# A nanobody against an AAA+ ATPase domain, step by step

Our target is an AAA+ ATPase domain-containing protein: MASVILYGPPGSGKTTLAALVSQATGRRFEALSALSAGVKEVRAVIDEARRGLLAGEQTVLFIDEVHRFSKTQQDALLSAVENRVVLLVAATTENPSFAVVAPLLSRSLILQLRPLTPTTFGSSCSVRSRIPAGSAGAWW

Our starting nanobody, numbered sequentially like the target, is: DVQLQESGGGLVQAGGSLRLSCAASGSVSSFIYMGWWRQAPGKEREFVARIKPNGRAILADSVKGRFTISIDSAENTLALQMNRLKPEDTAVYYCFAFDGREYWGQGTQVTVSS

A model of the two together, with the target as the first chain:
């Protein structure tokens, strides 16, 4: 399994948690904003991750608000996940059963985040203090 | 609130060069990545280039080999060096930064005359 879906309300620390996955796995961190990303940027980021993999670099790709991607864009992500080009961490405030195409959903571990921090990892709101905003790029 | 201000746009003949700069009110090292997008009249905004604070860059295929993106941490700026400009590079160029939220500049006009 090579994919994680972070399901939770805004402000639940989804970006910070994705950065921790990158740190914990020793992978590069790349991010896409679904509000700004077009097909060209998505393909360019995936192509760079593929080139990095050939050089022994592994990549965590974080996509915020993945529900805003078209099915065509999600299908492109599925190919990258299936071929282990990236470890996908997709975030959504929408129900993953409706927001994510079924093949990607079936390959994903779903982590439901809550505002009141039912933390089996102790990672929700307190994670922000471990990755200061000014140093987020330094860890990637 | 982060503010981004572009500069360096202008009119240039085909084959020429321009250097765009983007000043950020916050530290450029605080973003997950920064980049440049462009929009020609009547077209959708399109990706040009992006860069992480560690210097790793990704460029669109249409500009590879001609454009270079860089971060100058000492000057706290993002730059786009544009060489061998073509008329199809004519657009408004927008500075962009992402830290979990999106920040956009107001844009700078680049016009490449044939």
């Amino acid at each position: 399994m090579a994919s994680v879906i972070l399901y939770g309300p805004p402000g639940s620390g989804k970006t910070t948690l994705a950065a921790l996955v990158s740190q914990a796995t020793g992978r590069r961190f790349e991010a896409l904003s679904a509000l700004s990303a077009g097909v060209k940027e998505v393909r360019a980021v995936i192509d760079e991750a593929r080139r990095g993999l050939l050089a022994g670099e592994q990549t965590v790709l974080f996509i915020d608000e993945v529900h805003r991607f078209s099915k065509t864009q999600q299908d492109a992500l599925l190919s990258a996940v299936e071929n282990r080009v990236v470890l996908l961490v997709a975030a959504t405030t929408e129900n993953p059963s409706f927001a994510v195409v079924a093949p990607l959903l079936s390959r994903s571990l779903i982590l439901q985040l809550r505002p009141l921090t039912p933390t089996t990892f102790g990672s929700s709101c307190s994670v922000r203090s471990r990755i200061p905003a000014g140093s987020a790029g330094a860890w990637w | 609130d982060v503010q981004l201000q572009e500069s360096g746009g202008g009119l240039v003949q085909a084959g020429g060069s321009l250097r765009l700069s983007c000043a950020a009110s916050g530290s450029v090292s605080s973003f997950i990545y920064m980049g440049w997008w462009r929009q020609a009249p009547g077209k959708e905004r399109e990706f040009v280039a992006r860069i992480k604070p560690n210097g790793r860059a990704i460029l669109a295929d249409s500009v590879k080999g001609r454009f270079t993106i860089s971060i100058d941490s000492a000057e706290n700026t993002l730059a786009l060096q544009m060489n061998r400009l073509k008329p199809e590079d004519t657009a408004v160029y927008y500075c962009f930064a992402f830290d979990g939220r999106e920040y956009w500049g107001q844009g700078t006009q680049v016009t490449v005359s044939s």

Every structure here is a computed model of the two proteins together, so every binding outcome is a prediction rather than a measurement.

## CDR2 and its neighbouring loops

We begin with F31S+K52Y+N54M+E102Y, and the modelled interaction gets much weaker than that of the starting design, our reference. In the reference, Lys52 in CDR2 forms a salt bridge with the target's Glu30 and hydrogen bonds to the backbone of its Phe29 and Trp140. Glu102 in CDR3 hydrogen bonds to the target's Ser33 and Ser36, while the binder's Phe31 and Asn54 make little or no contact. The variant cannot be placed on the target reliably. Replacing two well-connected charged residues with aromatic rings is a plausible cause, but we cannot single out one mutation.

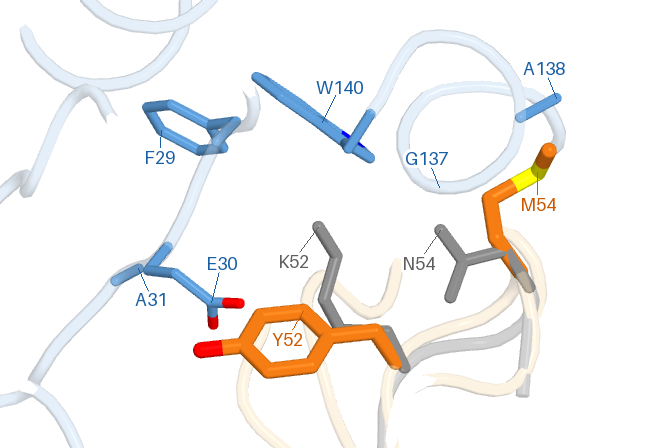
K52Y and N54M are overlaid on the reference pose near the target's Phe29, Glu30 and Trp140, with old side chains in gray, new ones in orange and target residues in blue. These views use one predicted model apiece and draw its polar contacts as dashes; the text counts only contacts that most of the models share.

Now take N54S alone. The predicted interaction is about the same. Asn54 in CDR2 only grazes the target's Trp140, and the shorter serine finds no lasting partner, so there seems to be little to lose. A hydrogen bond appears between the binder's Trp37 and the backbone of the target's Ser36, without evident benefit. We keep the reference.

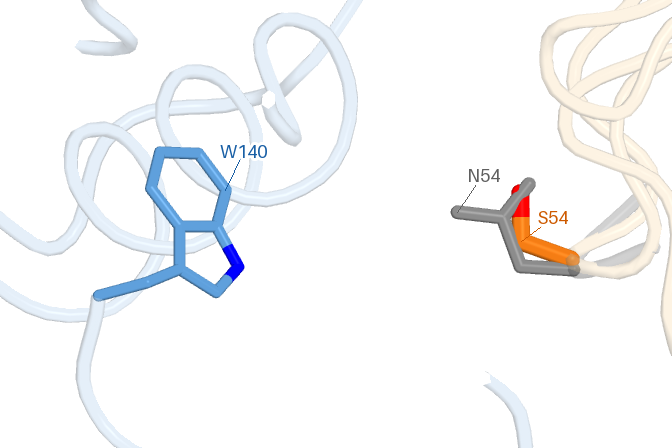
N54S is shown beside the target's Trp140.

Two residues along, R56K also leaves the modelled interaction essentially unchanged. The arginine forms salt bridges with the target's Glu48 and Glu57, while lying against the like charge of its Arg28. Lysine keeps both bridges and the same awkward neighbour. Either positive side chain appears to serve, and arginine stays.

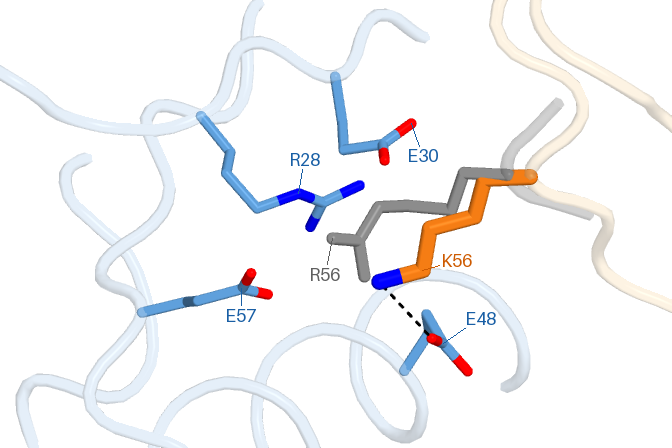
R56K is shown among the target's Arg28, Glu30, Glu48 and Glu57.

## Position 58 and the target helix

The next step is S30I+Y33R+I58E+G100S, and it weakens the modelled interaction sharply. In the reference, the binder's Ser30 and Gly100 sit at the fringe of the interface. Tyr33 in CDR1 rests on the target's Ala31, and Ile58 in CDR2 fits against Ala44, Val45 and Glu48 of a target helix. No dependable arrangement emerges for the variant. We might suspect repulsion between the new glutamate and the target's Glu48, although the other mutations could matter as much.

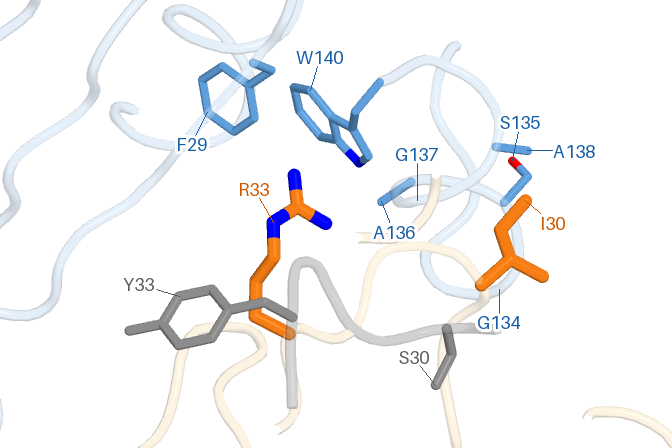
Y33R and S30I are superimposed on the reference pose, with target residues including Phe29, Gly134 and Trp140.

What about I58L by itself? The modelled interaction gets weaker. Leucine still meets the target's Val45 and Glu48, but loses Ala44. The two side chains are equal in size and differ in where they branch, which suggests that this patch is sensitive to shape. The bond from the binder's Trp37 to the target's Ser36 backbone turns up again and does not make up the difference.

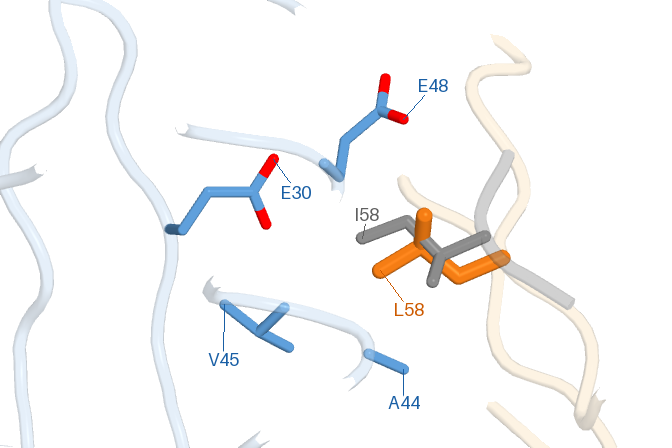
I58L is shown with the target's Glu30, Ala44, Val45 and Glu48.

With I58R at the same position, the predicted interaction becomes far weaker. You might expect arginine to pair with the target's nearby Glu48, but the model finds no convincing way to seat this variant. The likely reading is that a long, charged side chain cannot replace compact hydrophobic contact with the target's Ala44 and Val45. We keep Ile58.

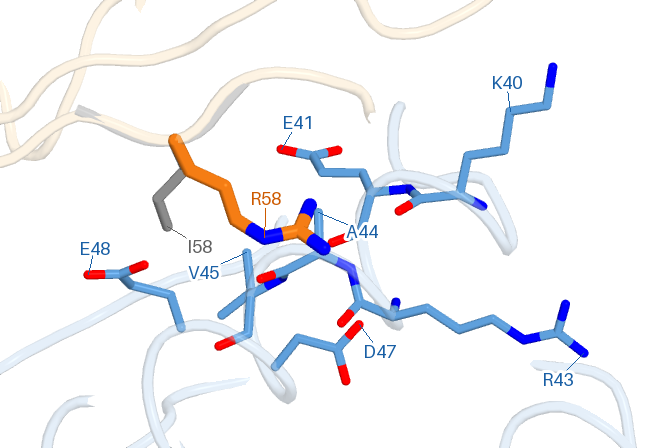
I58R is placed on the reference pose beside target residues including Ala44, Val45, Asp47 and Glu48.

Then we try K52Q+R56Q+I58G+F98L, and the modelled interaction again gets much weaker. The glutamines remove the charges that pair with the target's Glu30, Glu48 and Glu57. Glycine leaves no side chain to cover the helix, and leucine replaces the CDR3 ring that lies on the target's Ala31 and Ser33. With no trustworthy complex to inspect, we cannot say which loss counts most.

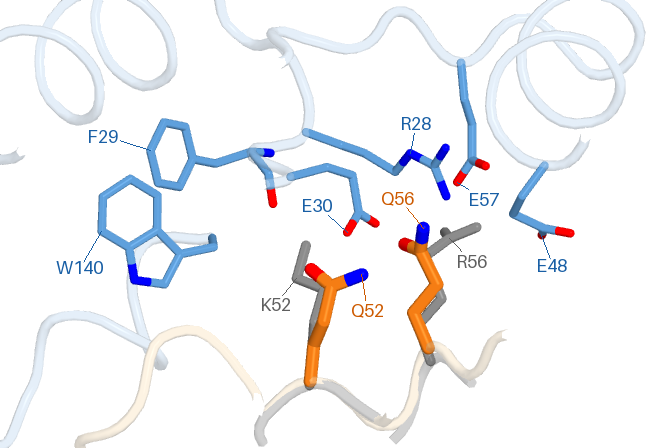
R56Q and K52Q are overlaid on the reference pose near the target's Arg28, Glu30, Glu48 and Glu57.

## The target strand and the loop that follows it

Our next step combines S30V+I32N+Y33F+R50N. The result is a far weaker predicted interaction. Consider what the binder's Arg50 does in the reference: it bridges the target's Glu30 and Glu41, hydrogen bonds to the Ala31 backbone and leans on Val45, tying strand and helix together. Asparagine is probably too short for that job, and it has no charge. I32N also puts a polar group where the binder meets the target's Phe29 and Trp140. Both explanations remain inferences, since the mutations come together and the variant has no well-defined placement.

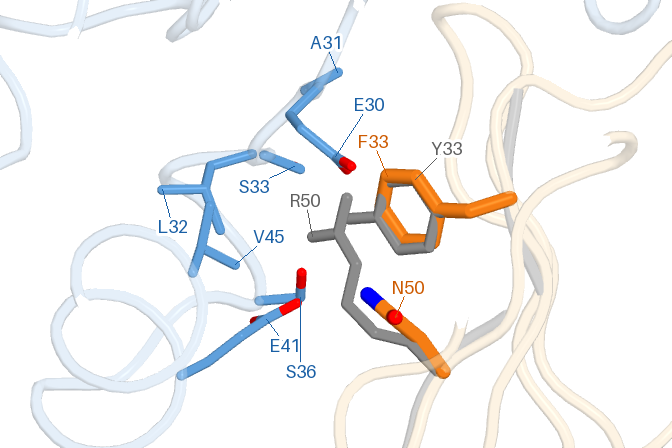
R50N and Y33F are laid onto the reference pose with the target's Glu30, Ala31, Glu41 and Val45.

Staying in CDR1, I32M makes no appreciable difference to the modelled interaction. Methionine keeps contact with the target's Phe29 and trades its Trp140 for its Thr15. That looks like an even exchange for a flexible hydrophobic side chain, and the starting design remains our reference.

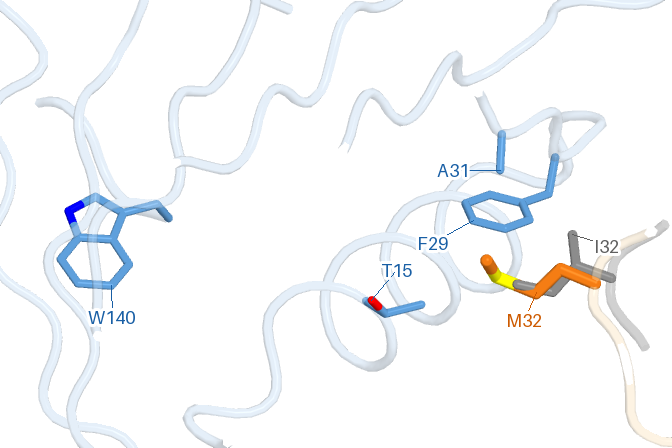
I32M is shown with the target's Thr15, Phe29, Ala31 and Trp140.

Over in CDR3, F98Y makes the modelled interaction stronger. The ring still lies against the target's Ala31 and Ser33, and the residue now also hydrogen bonds to the target's Asp64. Tyrosine is phenylalanine plus a hydroxyl, so the gain plausibly comes from reaching a polar partner while preserving the packing. This variant becomes the reference.

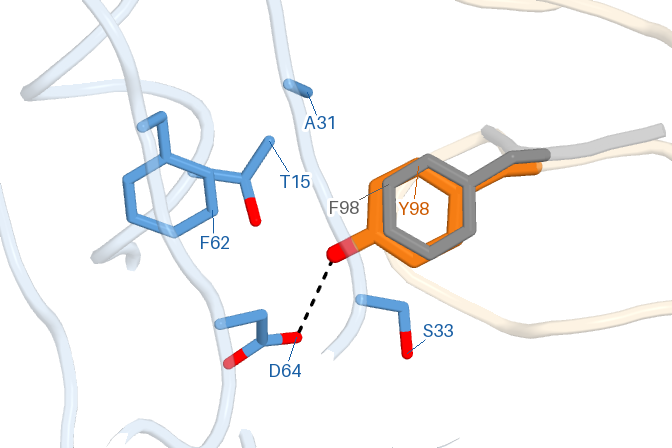
F98Y is shown with the target's Ala31, Ser33 and Asp64.

On that background we make E102D, and the predicted interaction gets stronger. Aspartate keeps the charge on a side chain one carbon shorter. It retains the hydrogen bond to the target's Ser33 and the contact with Leu35, but gives up the bond to the Ser36 backbone. Elsewhere, the binder's Ile32 and Tyr98 lose some packing, and its Asp61 comes near the like charge of the target's Asp47. These contacts do not explain the gain. We carry E102D forward with F98Y.

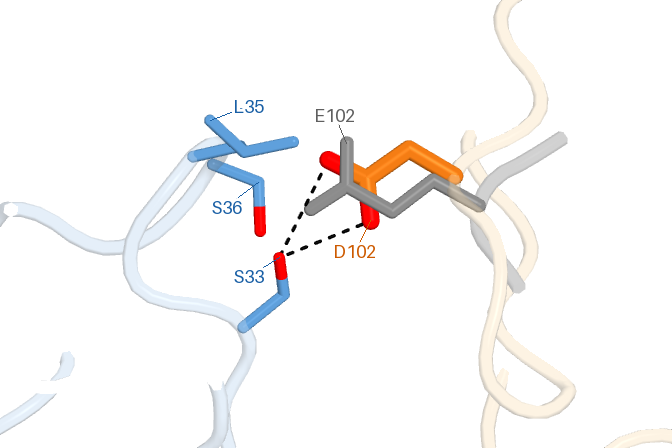
E102D is shown beside the target's Ser33, Leu35 and Ser36.

Next comes I32Y+R50W+R56N+D99Y, which leaves the modelled interaction much weaker than the new reference. Before the change, the binder's Ile32 only brushes the target and Asp99 has no regular partner. The arginines are more engaged, Arg50 with the target's Glu30 and Glu41, and Arg56 with its Glu48. Neither tryptophan nor asparagine can form those salt bridges, and no reliable complex results. Both steps that replace Arg50 thus fare badly, though neither tests it alone.

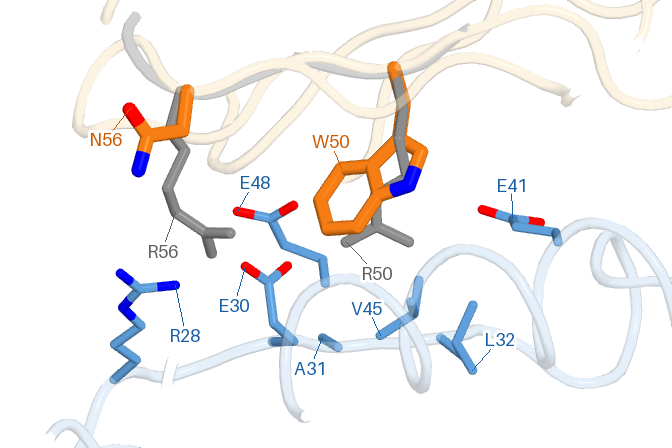
R50W and R56N are superimposed on the reference pose near the target's Arg28, Glu30, Glu41 and Glu48.

## Around the edges of the site

When we make just D99N, the modelled interaction holds level. Neither the acid nor the amide at this CDR3 position keeps up a contact with the target, so its charge seems to matter little. Asp99 stays.

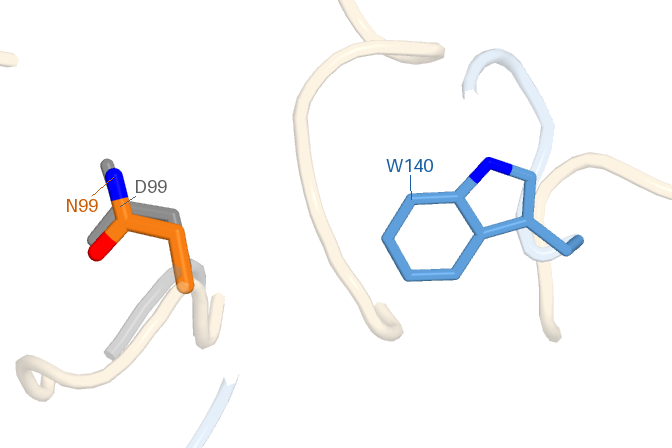
D99N is shown with the target's Trp140.

Now we take F31L+K52N+L59Y+Y98F, and the modelled interaction gets stronger. In CDR1, Phe31 has no stable contact, whereas Leu31 nestles against the target's Trp139 and makes a backbone hydrogen bond with it. The binder's Val28 joins in on the target's Trp139 and Trp140, and Ile32 regains the target's Phe29. In CDR2, Asn52 hydrogen bonds to the target's Glu30 in place of lysine's bond to the Phe29 backbone. Position 59 still only skims the target's Ala44, and Arg56 loses its salt bridge to the target's Glu48.

Notice that binder position 98 returns to phenylalanine. It lies across the target's Ala31, Leu32 and Ser33, where the reference's tyrosine rests only on Ser33. The new hydrophobic contact around the tryptophans is an attractive explanation for the gain, but no mutation is isolated here. The whole set passes into the reference.

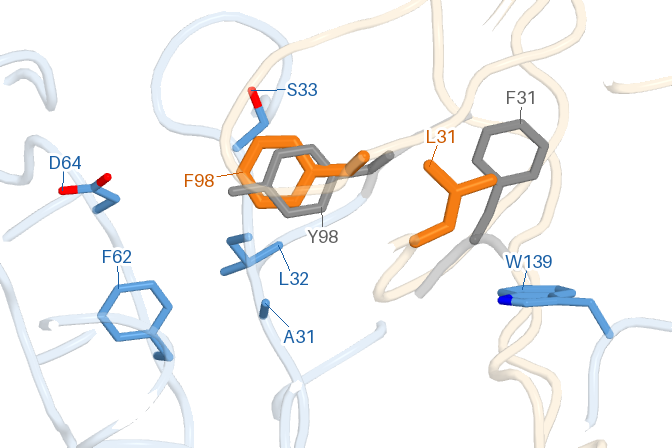
Y98F and F31L are shown with the target's Ala31, Leu32, Ser33 and Trp139.

From there, Y59W produces no real change in the predicted interaction. Like leucine and tyrosine before it, tryptophan hardly reaches the target's Ala44, so the larger ring apparently adds no useful surface. We retain Tyr59.

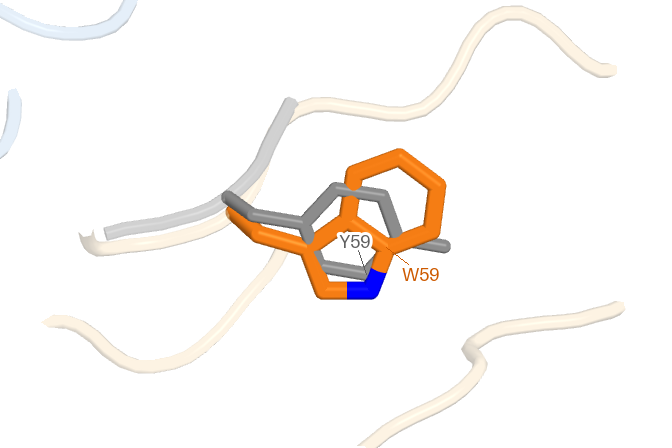
Y59W is shown with no target residue close enough to draw.

Back in CDR3, D102L makes the modelled interaction far weaker. Asp102 hydrogen bonds to the target's Ser33. Leucine has a similar branched outline, but its side chain cannot make that bond, and the variant finds no credible position on the target. Because this is a single mutation, it points to a need for a polar, probably acidic, group here. Asp102 stays.

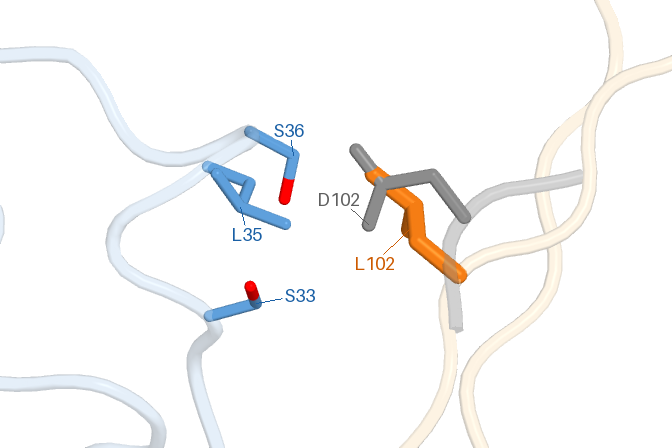
D102L is shown with the target's Ser33, Leu35 and Ser36.

## The interface as a whole

The best design carries F31L+K52N+L59Y+E102D relative to the start. Its modelled interaction is much stronger than the starting design's, and its interface is predicted with confidence.

Its sequence is: DVQLQESGGGLVQAGGSLRLSCAASGSVSSLIYMGWWRQAPGKEREFVARINPNGRAIYADSVKGRFTISIDSAENTLALQMNRLKPEDTAVYYCFAFDGRDYWGQGTQVTVSS

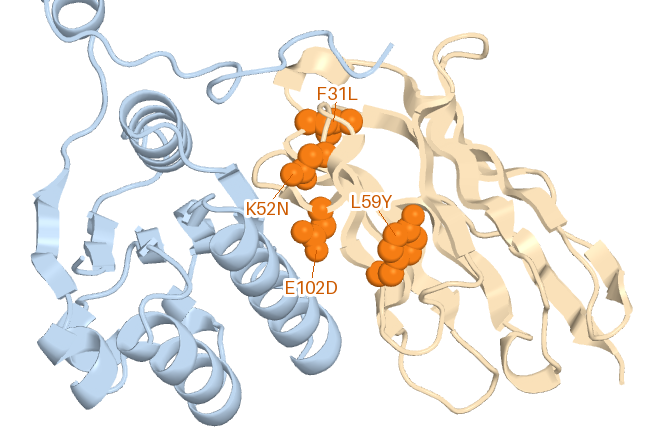
The whole final complex shows the target in pale blue and the binder in pale orange, with side chains that differ from the start as orange spheres.

So what does this target want? At the centre, the predictions favor arginine at binder position 50, spanning the target's Glu30 and Glu41, although that evidence comes from contacts and combined mutations. Single mutations make a firmer case for isoleucine at 58, against the helix, and for a short acid at 102, bonded to the target's Ser33.

Along the target strand, they favor an aromatic ring at binder position 98, tyrosine or phenylalanine depending on the background, and a hydrophobic residue at 32. The best model also sets the binder's Val28 and Leu31 against the target's terminal tryptophans and offers Glu30 a polar partner in Asn52. The framework contributes too, with Trp37 and Phe47 on the target's Glu41 and Glu46 paired with its Lys40, though no step tests these.

The mutations tried alone at binder positions 54, 59 and 99 make little predicted difference. What the predictions discourage is charge or altered branching at 58, a hydrophobic side chain at 102, and combinations that remove Arg50.